Mutating a minibinder against a Sphingobacterium response regulator

The target is a response regulator from Sphingobacterium, possibly just one domain of it.

Target sequence: MADYNVVLIDDNAIFRFIFENMVKNIENITIDFISYENALDALGALTAPNQMNSKMPDYIFVDINMPYMSGWEMMDKIQEESYRFILTSKIFIISSSHLESDKQKINQYPFILDYVQKPLNKEKLKELLTNA

Starting binder sequence: DDEEEEEYVEAERLFYRALEAFARQAIKSRKSGGGKDYKKKLKAFVESIKKELLRELAEKYLEEYEDDLEEYVRRSAAKAAA

The two are predicted to dock like this:
């Protein structure tokens, strides 16, 4: 069994590759990585009827700027539905925005742990996965 | 502030479009022996960006992703050869 199960939701294929490469190159830990290119596919997978298995991701990273359902719209859906995975999964927002107002928006969602700015800082990502 | 947020998003998209374009050229060049050229072209493109905010962000992307960009191009070239 991997040390951590990590999910990334981001519509950009190059970013999904870069993120996967970063997490899988963290020394001395084993990452099981799955990515989704949109919020709807991710929600479908995260809410699948395998609730009795108790296997939820340890970490979920969600990009803001996605077509059709934005990361914030996904967070609204999660909050409205109170999905079981918010009890056990550590949820992070990823965004290219450096605006303080955007960073503060996570305070509207008690289940979001932090705001991760793009471009990714590899040392920060390692810290999030090993100490969170 | 909405305009600045759009510039952050624009910078990210611009960087990935440029990377993809220059990586495709590098993939072709590796078949003829010139695979490192994309980094020079990407760096030159980023340095040519007129809007200071966009340029600074794209430079940060280039710096932070350097090793992963090499891996991306390597994997893309292997995939194209198959």
């Amino acid at each position: 069994m991997a040390d951590y199960n990590v999910v990334l939701i981001d519509d950009n294929a190059i970013f999904r590759f870069i993120f996967e490469n970063m997490v899988k190159n963290i020394e001395n830990i084993t990452i099981d990585f799955i990515s989704y290119e949109n919020a709807l596919d991710a929600l479908g997978a995260l809410t699948a009827p395998n609730q009795m298995n108790s296997k939820m991701p340890d970490y979920i990273f969600v990009d803001i700027n996605m077509p059709y359902m934005s990361g914030w719209e996904m967070m609204d859906k999660i909050q409205e539905e109170s999905y079981r995975f918010i009890l056990t999964s550590k949820i992070f927002i990823i965004s290219s925005s450096h605006l303080e107002s955007d960073k503060q928006k996570i305070n509207q969602y008690p289940f979001i742990l932090d705001y991760v700015q793009k471009p990714l800082n590899k040392e920060k990502l390692k810290e999030l996965l090993t100490n969170a | 502030d909405d305009e600045e947020e759009e510039e952050y998003v624009e910078a990210e998209r611009l960087f990935y479009r440029a990377l993809e374009a220059f990586a495709r050229q590098a993939i072709k060049s590796r078949k003829s022996g010139g695979g490192k050229d994309y980094k020079k072209k990407l760096k030159a493109f980023v340095e040519s960006i007129k809007k200071e905010l966009l340029r600074e962000l794209a430079e940060k992307y280039l710096e932070e992703y350097e090793d992963d960009l090499e891996e991306y191009v390597r994997r893309s070239a292997a995939k194209a050869a198959a």

Nothing here is measured in a lab: every structure is computed, and each effect is called from a model's prediction of the interface.

Trial 1 makes Leu57Pro and Glu71Leu in helix 3 of the starting binder. Leu57 grazes the target's His98, and Glu71 rests on the target's Phe17. There is reason to expect that the pair makes binding weaker. The model cannot place this variant reliably, so there are no new contacts to read. Proline may disrupt the helix, but the two mutations are not separated. The starting binder remains the working design.

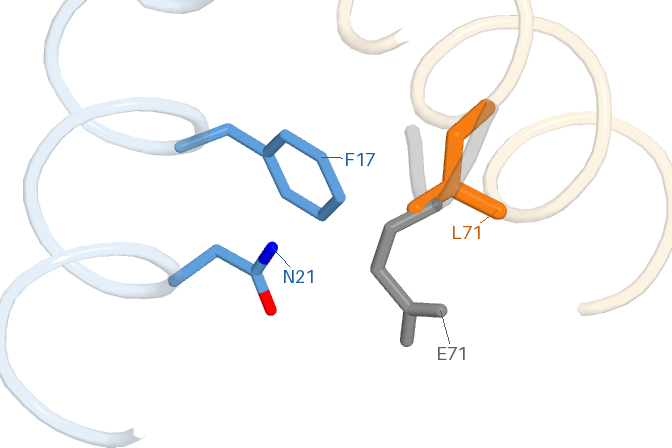
Glu71Leu beside the target's Phe17 and Asn21, with the old side chain gray, the new one orange and target residues blue. Each close-up shows one of several predicted models, with close polar atoms joined by dashes; some don't hold up in repeat predictions, and the text doesn't count them.

Trial 2 makes Tyr61Phe in helix 3, where the tyrosine lies against the target's Lys118 and Pro119. My read of the prediction is a large gain in affinity. Phe61 now meets the target's Ile18, and in helix 1 the binder's Glu5 gains a salt bridge to the target's Lys105. Without its hydroxyl, the ring probably settles more easily against a nonpolar surface. This becomes the working design.

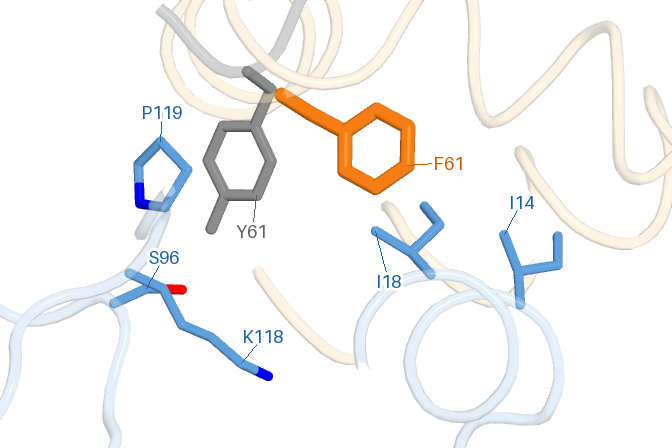
Tyr61Phe with the target's Ile14, Ile18, Ser96, Lys118 and Pro119.

Trial 3 combines Glu5Ser in helix 1 with Arg75His in helix 3. Glu5 hydrogen-bonds to the target's Trp72 and pairs with its Lys105, but also presses against its negatively charged Asp102. Arg75 lies on the target's Phe17. Under this variant, interaction is predicted to be favoured. Ser5 hydrogen-bonds to Asp102, and His75 keeps the Phe17 contact. Trading charge repulsion for a hydrogen bond is a plausible reason, though the histidine may contribute. Both mutations enter the working design.

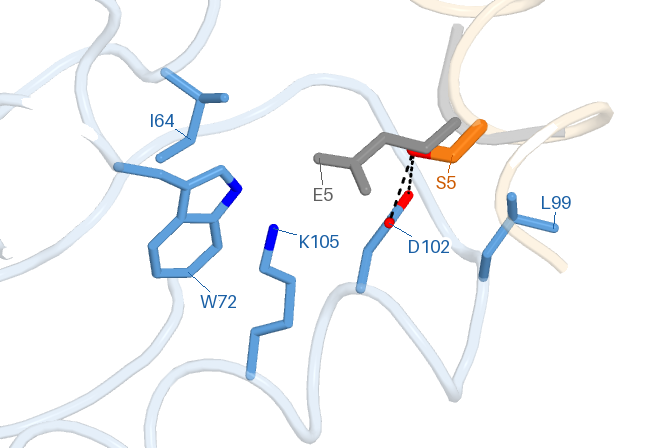
Glu5Ser with the target's Ile64, Trp72, Leu99, Asp102 and Lys105.

Trial 4 makes Glu64Ala and Leu69Val in helix 3. Glu64 touches the target's Pro119 and Asn121, and Leu69 touches its Ile14. There is reason to expect much weaker binding. Ala64 reaches only Pro119, Val69 has no consistent partner, and the binder shifts on the target, losing the bond from its Ser5 to the target's Asp102. Both new side chains may be too short. The working design is unchanged.

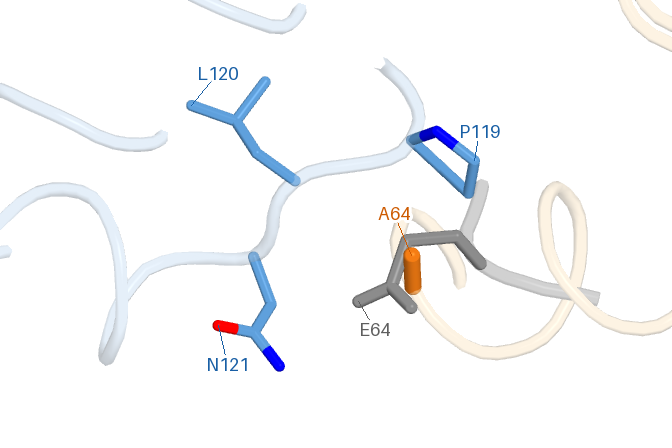
Glu64Ala with the target's Pro119, Leu120 and Asn121.

Trial 5 makes Ser5Asn and Glu12Ser in helix 1. Ser5 bonds to the target's Asp102, while Glu12 hydrogen-bonds to the target's Asn65 and Ser96 despite sitting near its Asp63. Here the prediction reads as a large loss in affinity. Asn5 keeps the Asp102 bond and adds contacts with the target's His98 and Leu99, but Ser12 only brushes Ser96. The lost bonds at position 12 are the likelier cause, though that is not isolated. Neither mutation is kept.

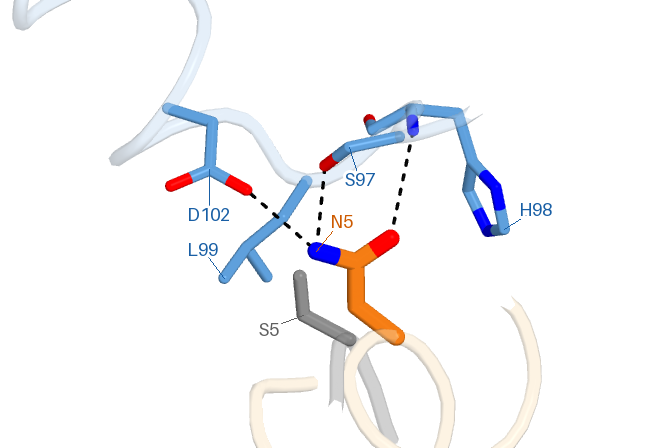
Ser5Asn with the target's Ser97, His98, Leu99 and Asp102, the old binder laid onto the new pose.

Trial 6 makes Glu64Ala alone, replacing the side chain that spans the target's Pro119 and Asn121. Under this variant, interaction is expected to be strongly disfavoured. Ala64 again misses Asn121. Over in helix 1, the binder's Val9 backbone and Glu12 lose hydrogen bonds to the target's Asn65, and its Glu20 loses one to the target's Asn12. The glutamate may help seat the whole binder, and its removal could by itself account for trial 4. The working design keeps Glu64.

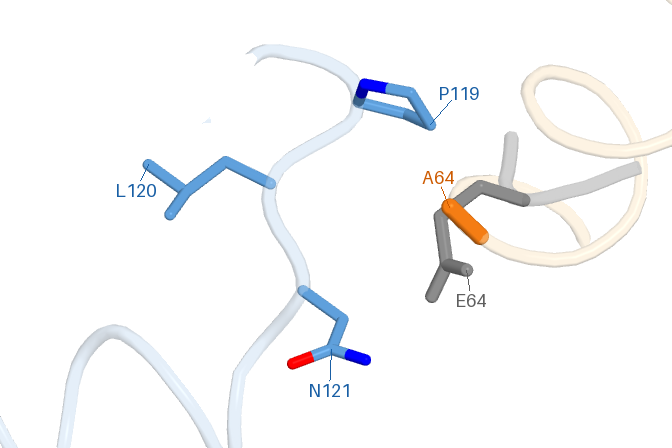
Glu64Ala on its own, with the target's Pro119, Leu120 and Asn121.

Trial 7 makes Asp68Gly in helix 3, where the aspartate sits against the target's Ile18. There is reason to expect that this makes binding much weaker. Gly68 only skims the target's Phe17 and Ile18, and the binder's Phe61 also loses Ile18. Glycine leaves a gap and tends to loosen helices, either of which could matter. Asp68 stays.

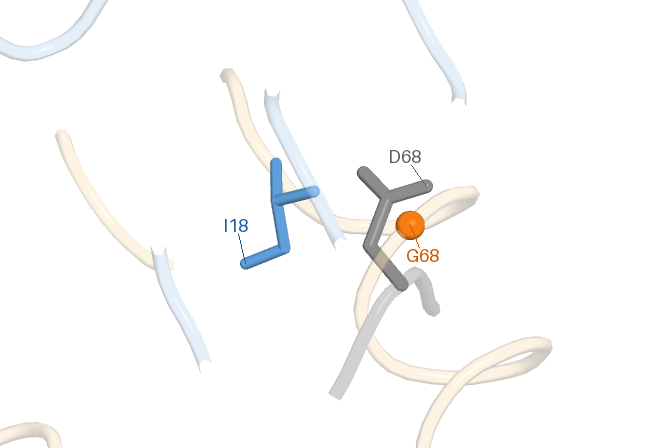
Asp68Gly beside the target's Ile18.

Trial 8 makes Lys60Leu in helix 3, where the lysine leans on the target's Pro119. My read of the prediction is probably no real difference in affinity. Leu60 makes the same contact, which suggests that the proline needs only a stretch of hydrocarbon and gains little from the charge. The working design is unchanged.

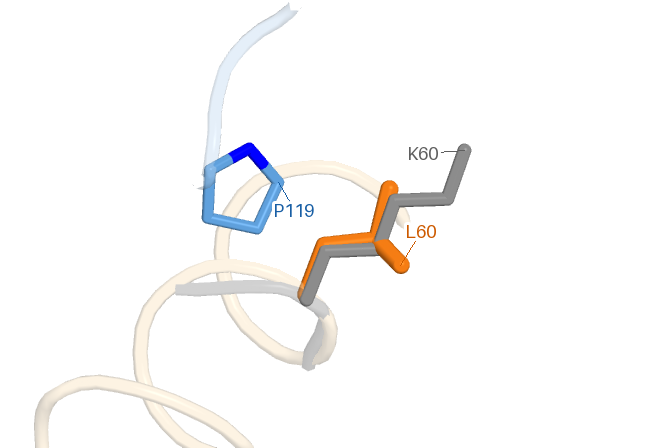
Lys60Leu beside the target's Pro119.

Trial 9 makes Glu4Tyr, Glu12Ser and Lys60Tyr. Glu4, in helix 1, touches the target's Leu99, Glu12 bonds to its Asn65 and Ser96, and Lys60 touches its Pro119. Under this variant, interaction is predicted to be strongly disfavoured. Tyr4 holds on to Leu99, but Ser12 and Tyr60 make only glancing contact with the old partners. Serine again appears too short to stand in for Glu12, although the tyrosines may share the blame. None is carried forward.

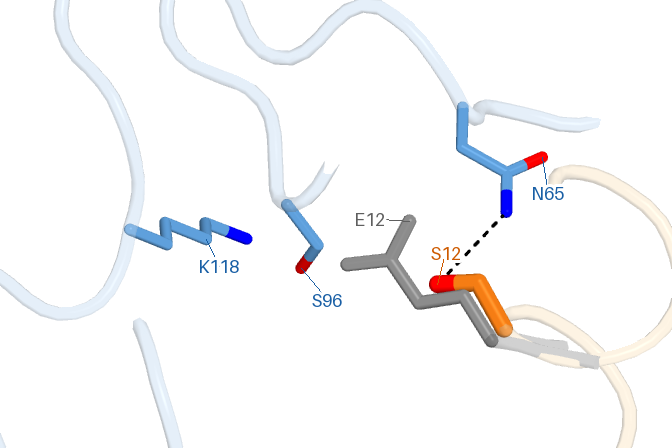
Glu12Ser with the target's Asn65, Ser96 and Lys118.

Trial 10 makes Phe61Tyr and Leu69Met, at the residues touching the target's Ile18 and Ile14 respectively. There is reason to expect weaker binding. Tyr61 returns to the target's Lys118 and Pro119, Met69 finds no lasting contact, and helix 1 loses hydrogen bonds to the target's Asn65 and Asp102. This agrees with trial 2 that the hydroxyl is a poor fit, though the methionine's share is unknown. The working design stands.

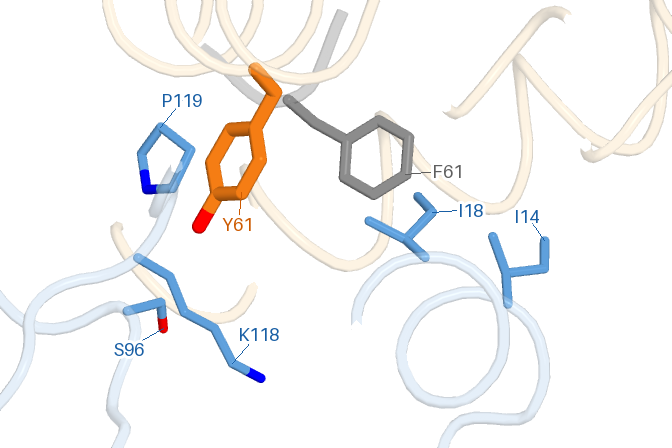
Phe61Tyr with the target's Ile14, Ile18, Ser96, Lys118 and Pro119.

Trial 11 makes Glu64Ser, Leu69Arg and Glu71Tyr, all in helix 3. Glu64 meets the target's Pro119 and Asn121, Leu69 its Ile14, and Glu71 its Phe17. I read the prediction as a large loss in affinity. No dependable binding arrangement emerges, so contacts cannot explain the result. Shortening position 64 and putting a charge beside Ile14 are both plausible causes. All three are dropped.

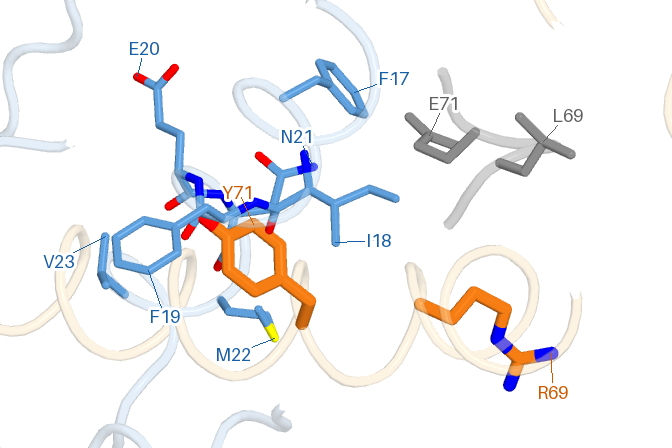
Glu71Tyr and Leu69Arg laid onto the earlier design's pose, with target residues including Phe17, Ile18, Asn21 and Met22.

Trial 12 makes Glu12Met and Glu64Asp. Glu12 bonds to the target's Asn65 and Ser96, and Glu64 lies across its Pro119 and Asn121. Under this variant, interaction is expected to be strongly disfavoured. Met12 touches Ser96 without the hydrogen bonds, and Asp64 hardly reaches Pro119. Length without polarity may be insufficient at 12, and charge without length at 64, but the effects are confounded. The working design keeps both glutamates.

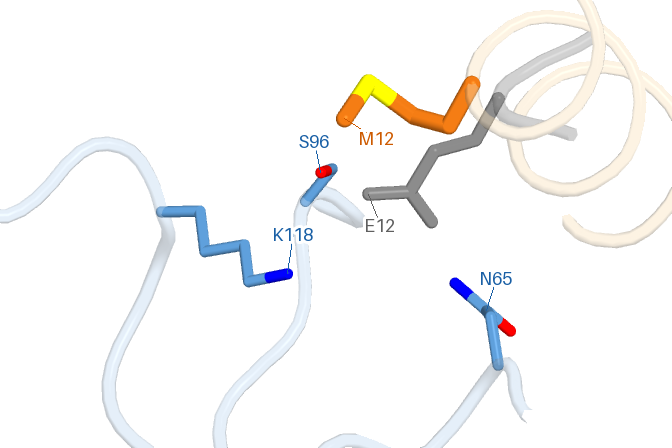
Glu12Met with the target's Asn65, Ser96 and Lys118.

Trial 13 makes Leu19Gln in helix 1, where the leucine rests against the target's Ile14. There is reason to expect that this makes binding much weaker. Gln19 still touches Ile14, but the neighbouring Glu20 loses its hydrogen bond to the target's Asn12. A polar amide is probably a poor partner for isoleucine, even when contact persists. Leu19 stays.

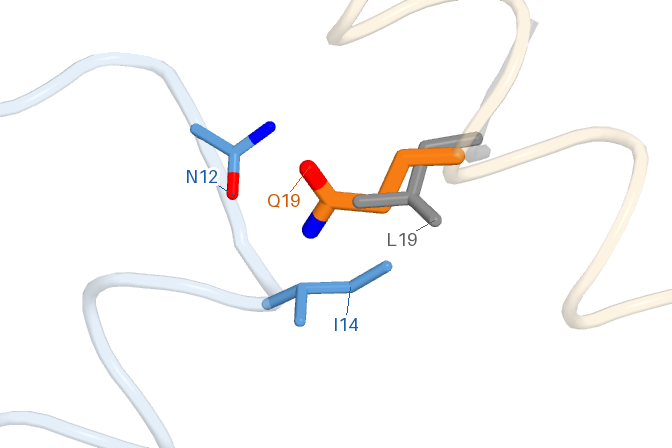
Leu19Gln with the target's Asn12 and Ile14.

Trial 14 swaps acids for amides with Glu12Gln, Glu64Asn and Asp68Asn. Glu12 bonds to the target's Asn65 and Ser96, Glu64 touches its Pro119 and Asn121, and Asp68 touches its Ile18. My read of the prediction is a large drop in affinity. Gln12 touches Asn65 but forms neither bond, Asn64 retains only Pro119, and Asn68 stays on Ile18. Removing the like charge near the target's Asp63 seems not to offset these losses, though no single mutation can be blamed. The working design is unchanged.

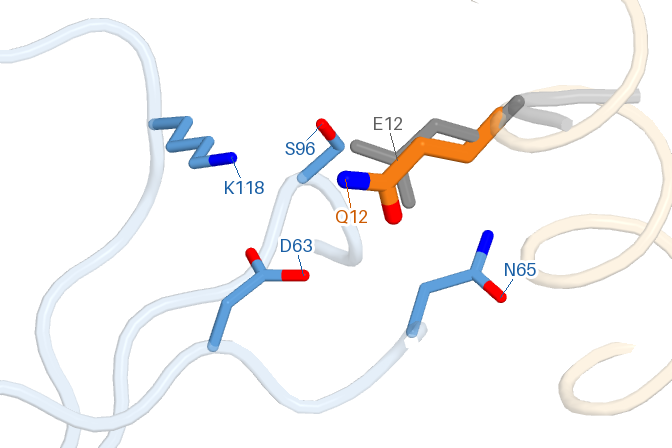
Glu12Gln with the target's Asp63, Asn65, Ser96 and Lys118.

Trial 15 makes Tyr8Ile and Val9Glu in helix 1, along with Lys60Leu. Tyr8 lies along the target's Ser96, Ser97 and His98 and bonds to the Ser96 backbone. Val9 bonds through its own backbone to the target's Asn65, and Lys60 touches the target's Pro119. Under this variant, interaction is predicted to be favoured. Ile8 meets the target's Ser97 and Leu99, Glu9 keeps the backbone bond while nestling against Asn65, and Leu60 stays on Pro119. Since Lys60Leu alone made little difference, the gain probably comes from helix 1, through the nonpolar Leu99 contact, the closer fit to Asn65, or both. All three enter the working design.

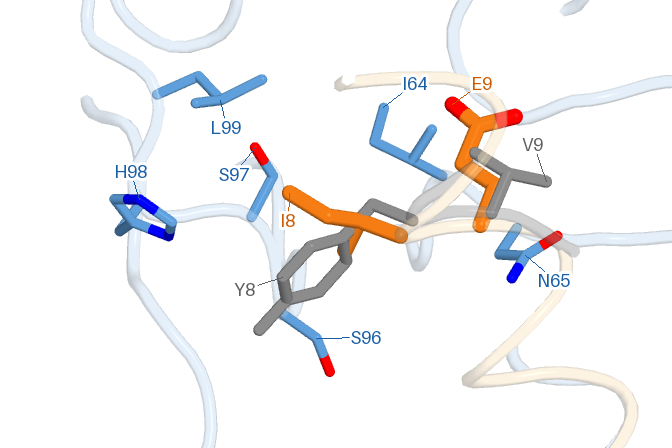
Tyr8Ile and Val9Glu with the target's Ile64, Asn65, Ser96, Ser97, His98 and Leu99.

Trial 16 makes Gln25Lys, Asp68Gly and Glu71Ala. Gln25, in helix 1, has no regular target contact, while Asp68 touches the target's Ile18 and Glu71 its Phe17. There is reason to expect much weaker binding. Lys25 also lacks a partner, Ala71 keeps Phe17, and Gly68 merely grazes the target's Phe17, Ile18 and Asn21. Helix 1 loses bonds to the target's Asn65 and Asp102. Trial 7 makes the glycine the main suspect. None is kept.

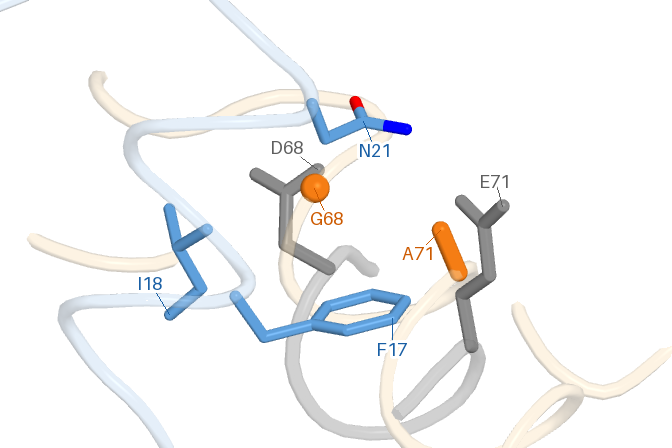
Asp68Gly and Glu71Ala with the target's Phe17, Ile18 and Asn21.

Trial 17 makes Asp68Gly alone in the current working design, removing the side chain that meets the target's Ile18. The prediction reads as a large loss in affinity. Gly68 scarcely contacts the target, and the binder's Phe61 and Leu69 come away from the target's Ile18 and Ile14. Asp68 seems to help hold helix 3 on this nonpolar patch, and its loss could be enough to explain trial 16. The working design keeps it.

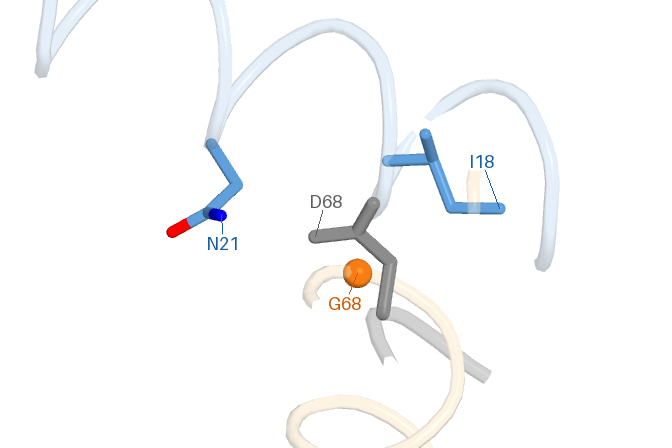
Asp68Gly with the target's Ile18 and Asn21.

The best design overall is the one from trial 15, carrying Glu5Ser, Tyr8Ile, Val9Glu, Lys60Leu, Tyr61Phe and Arg75His. Its interface is modelled with confidence, and it is predicted to bind much more strongly than the starting binder.

Final binder sequence: DDEESEEIEEAERLFYRALEAFARQAIKSRKSGGGKDYKKKLKAFVESIKKELLRELAELFLEEYEDDLEEYVRHSAAKAAA

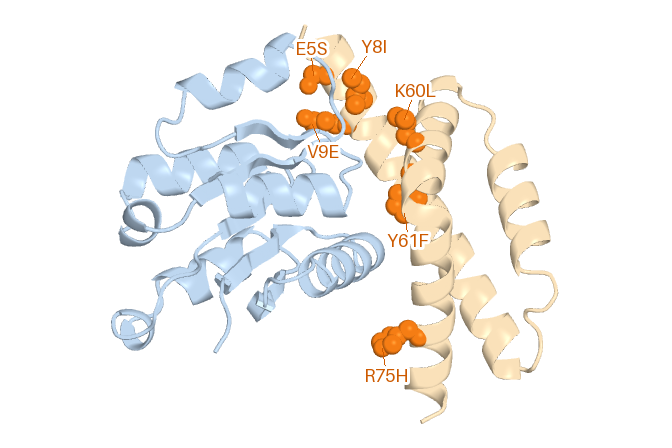
The whole final complex, with the target pale blue, the binder pale orange and side chains that differ from the start as orange spheres.

The predictions favour nonpolar cover for the target's Ile14, Phe17 and Ile18. On the binder, that means phenylalanine rather than tyrosine at 61, leucine at 19 and, less certainly, leucine at 69. The binder's Tyr65 and Tyr72 also cover this patch, with Tyr65 bonding to the target's Leu120 backbone, but neither was varied. Helix 3 does best with Asp68 against the target's Ile18 and with Glu64, long enough to span the target's Pro119 and Asn121. Position 60 accepts lysine or leucine.

Along helix 1, the predictions favour a small, uncharged hydrogen-bonding residue at 5 facing the target's Asp102, isoleucine at 8 against its Leu99, and glutamate at 9 beside its Asn65. They also favour Glu12, which in the final model bonds to the target's Asn65 and Ser96 and forms a salt bridge with its Lys118. These helix 1 preferences all come from combined mutations. The changes most clearly disfavoured are glycine at 68, alanine at 64 and glutamine at 19, and every variant that replaced Glu12 or Glu64 is predicted to bind much more weakly.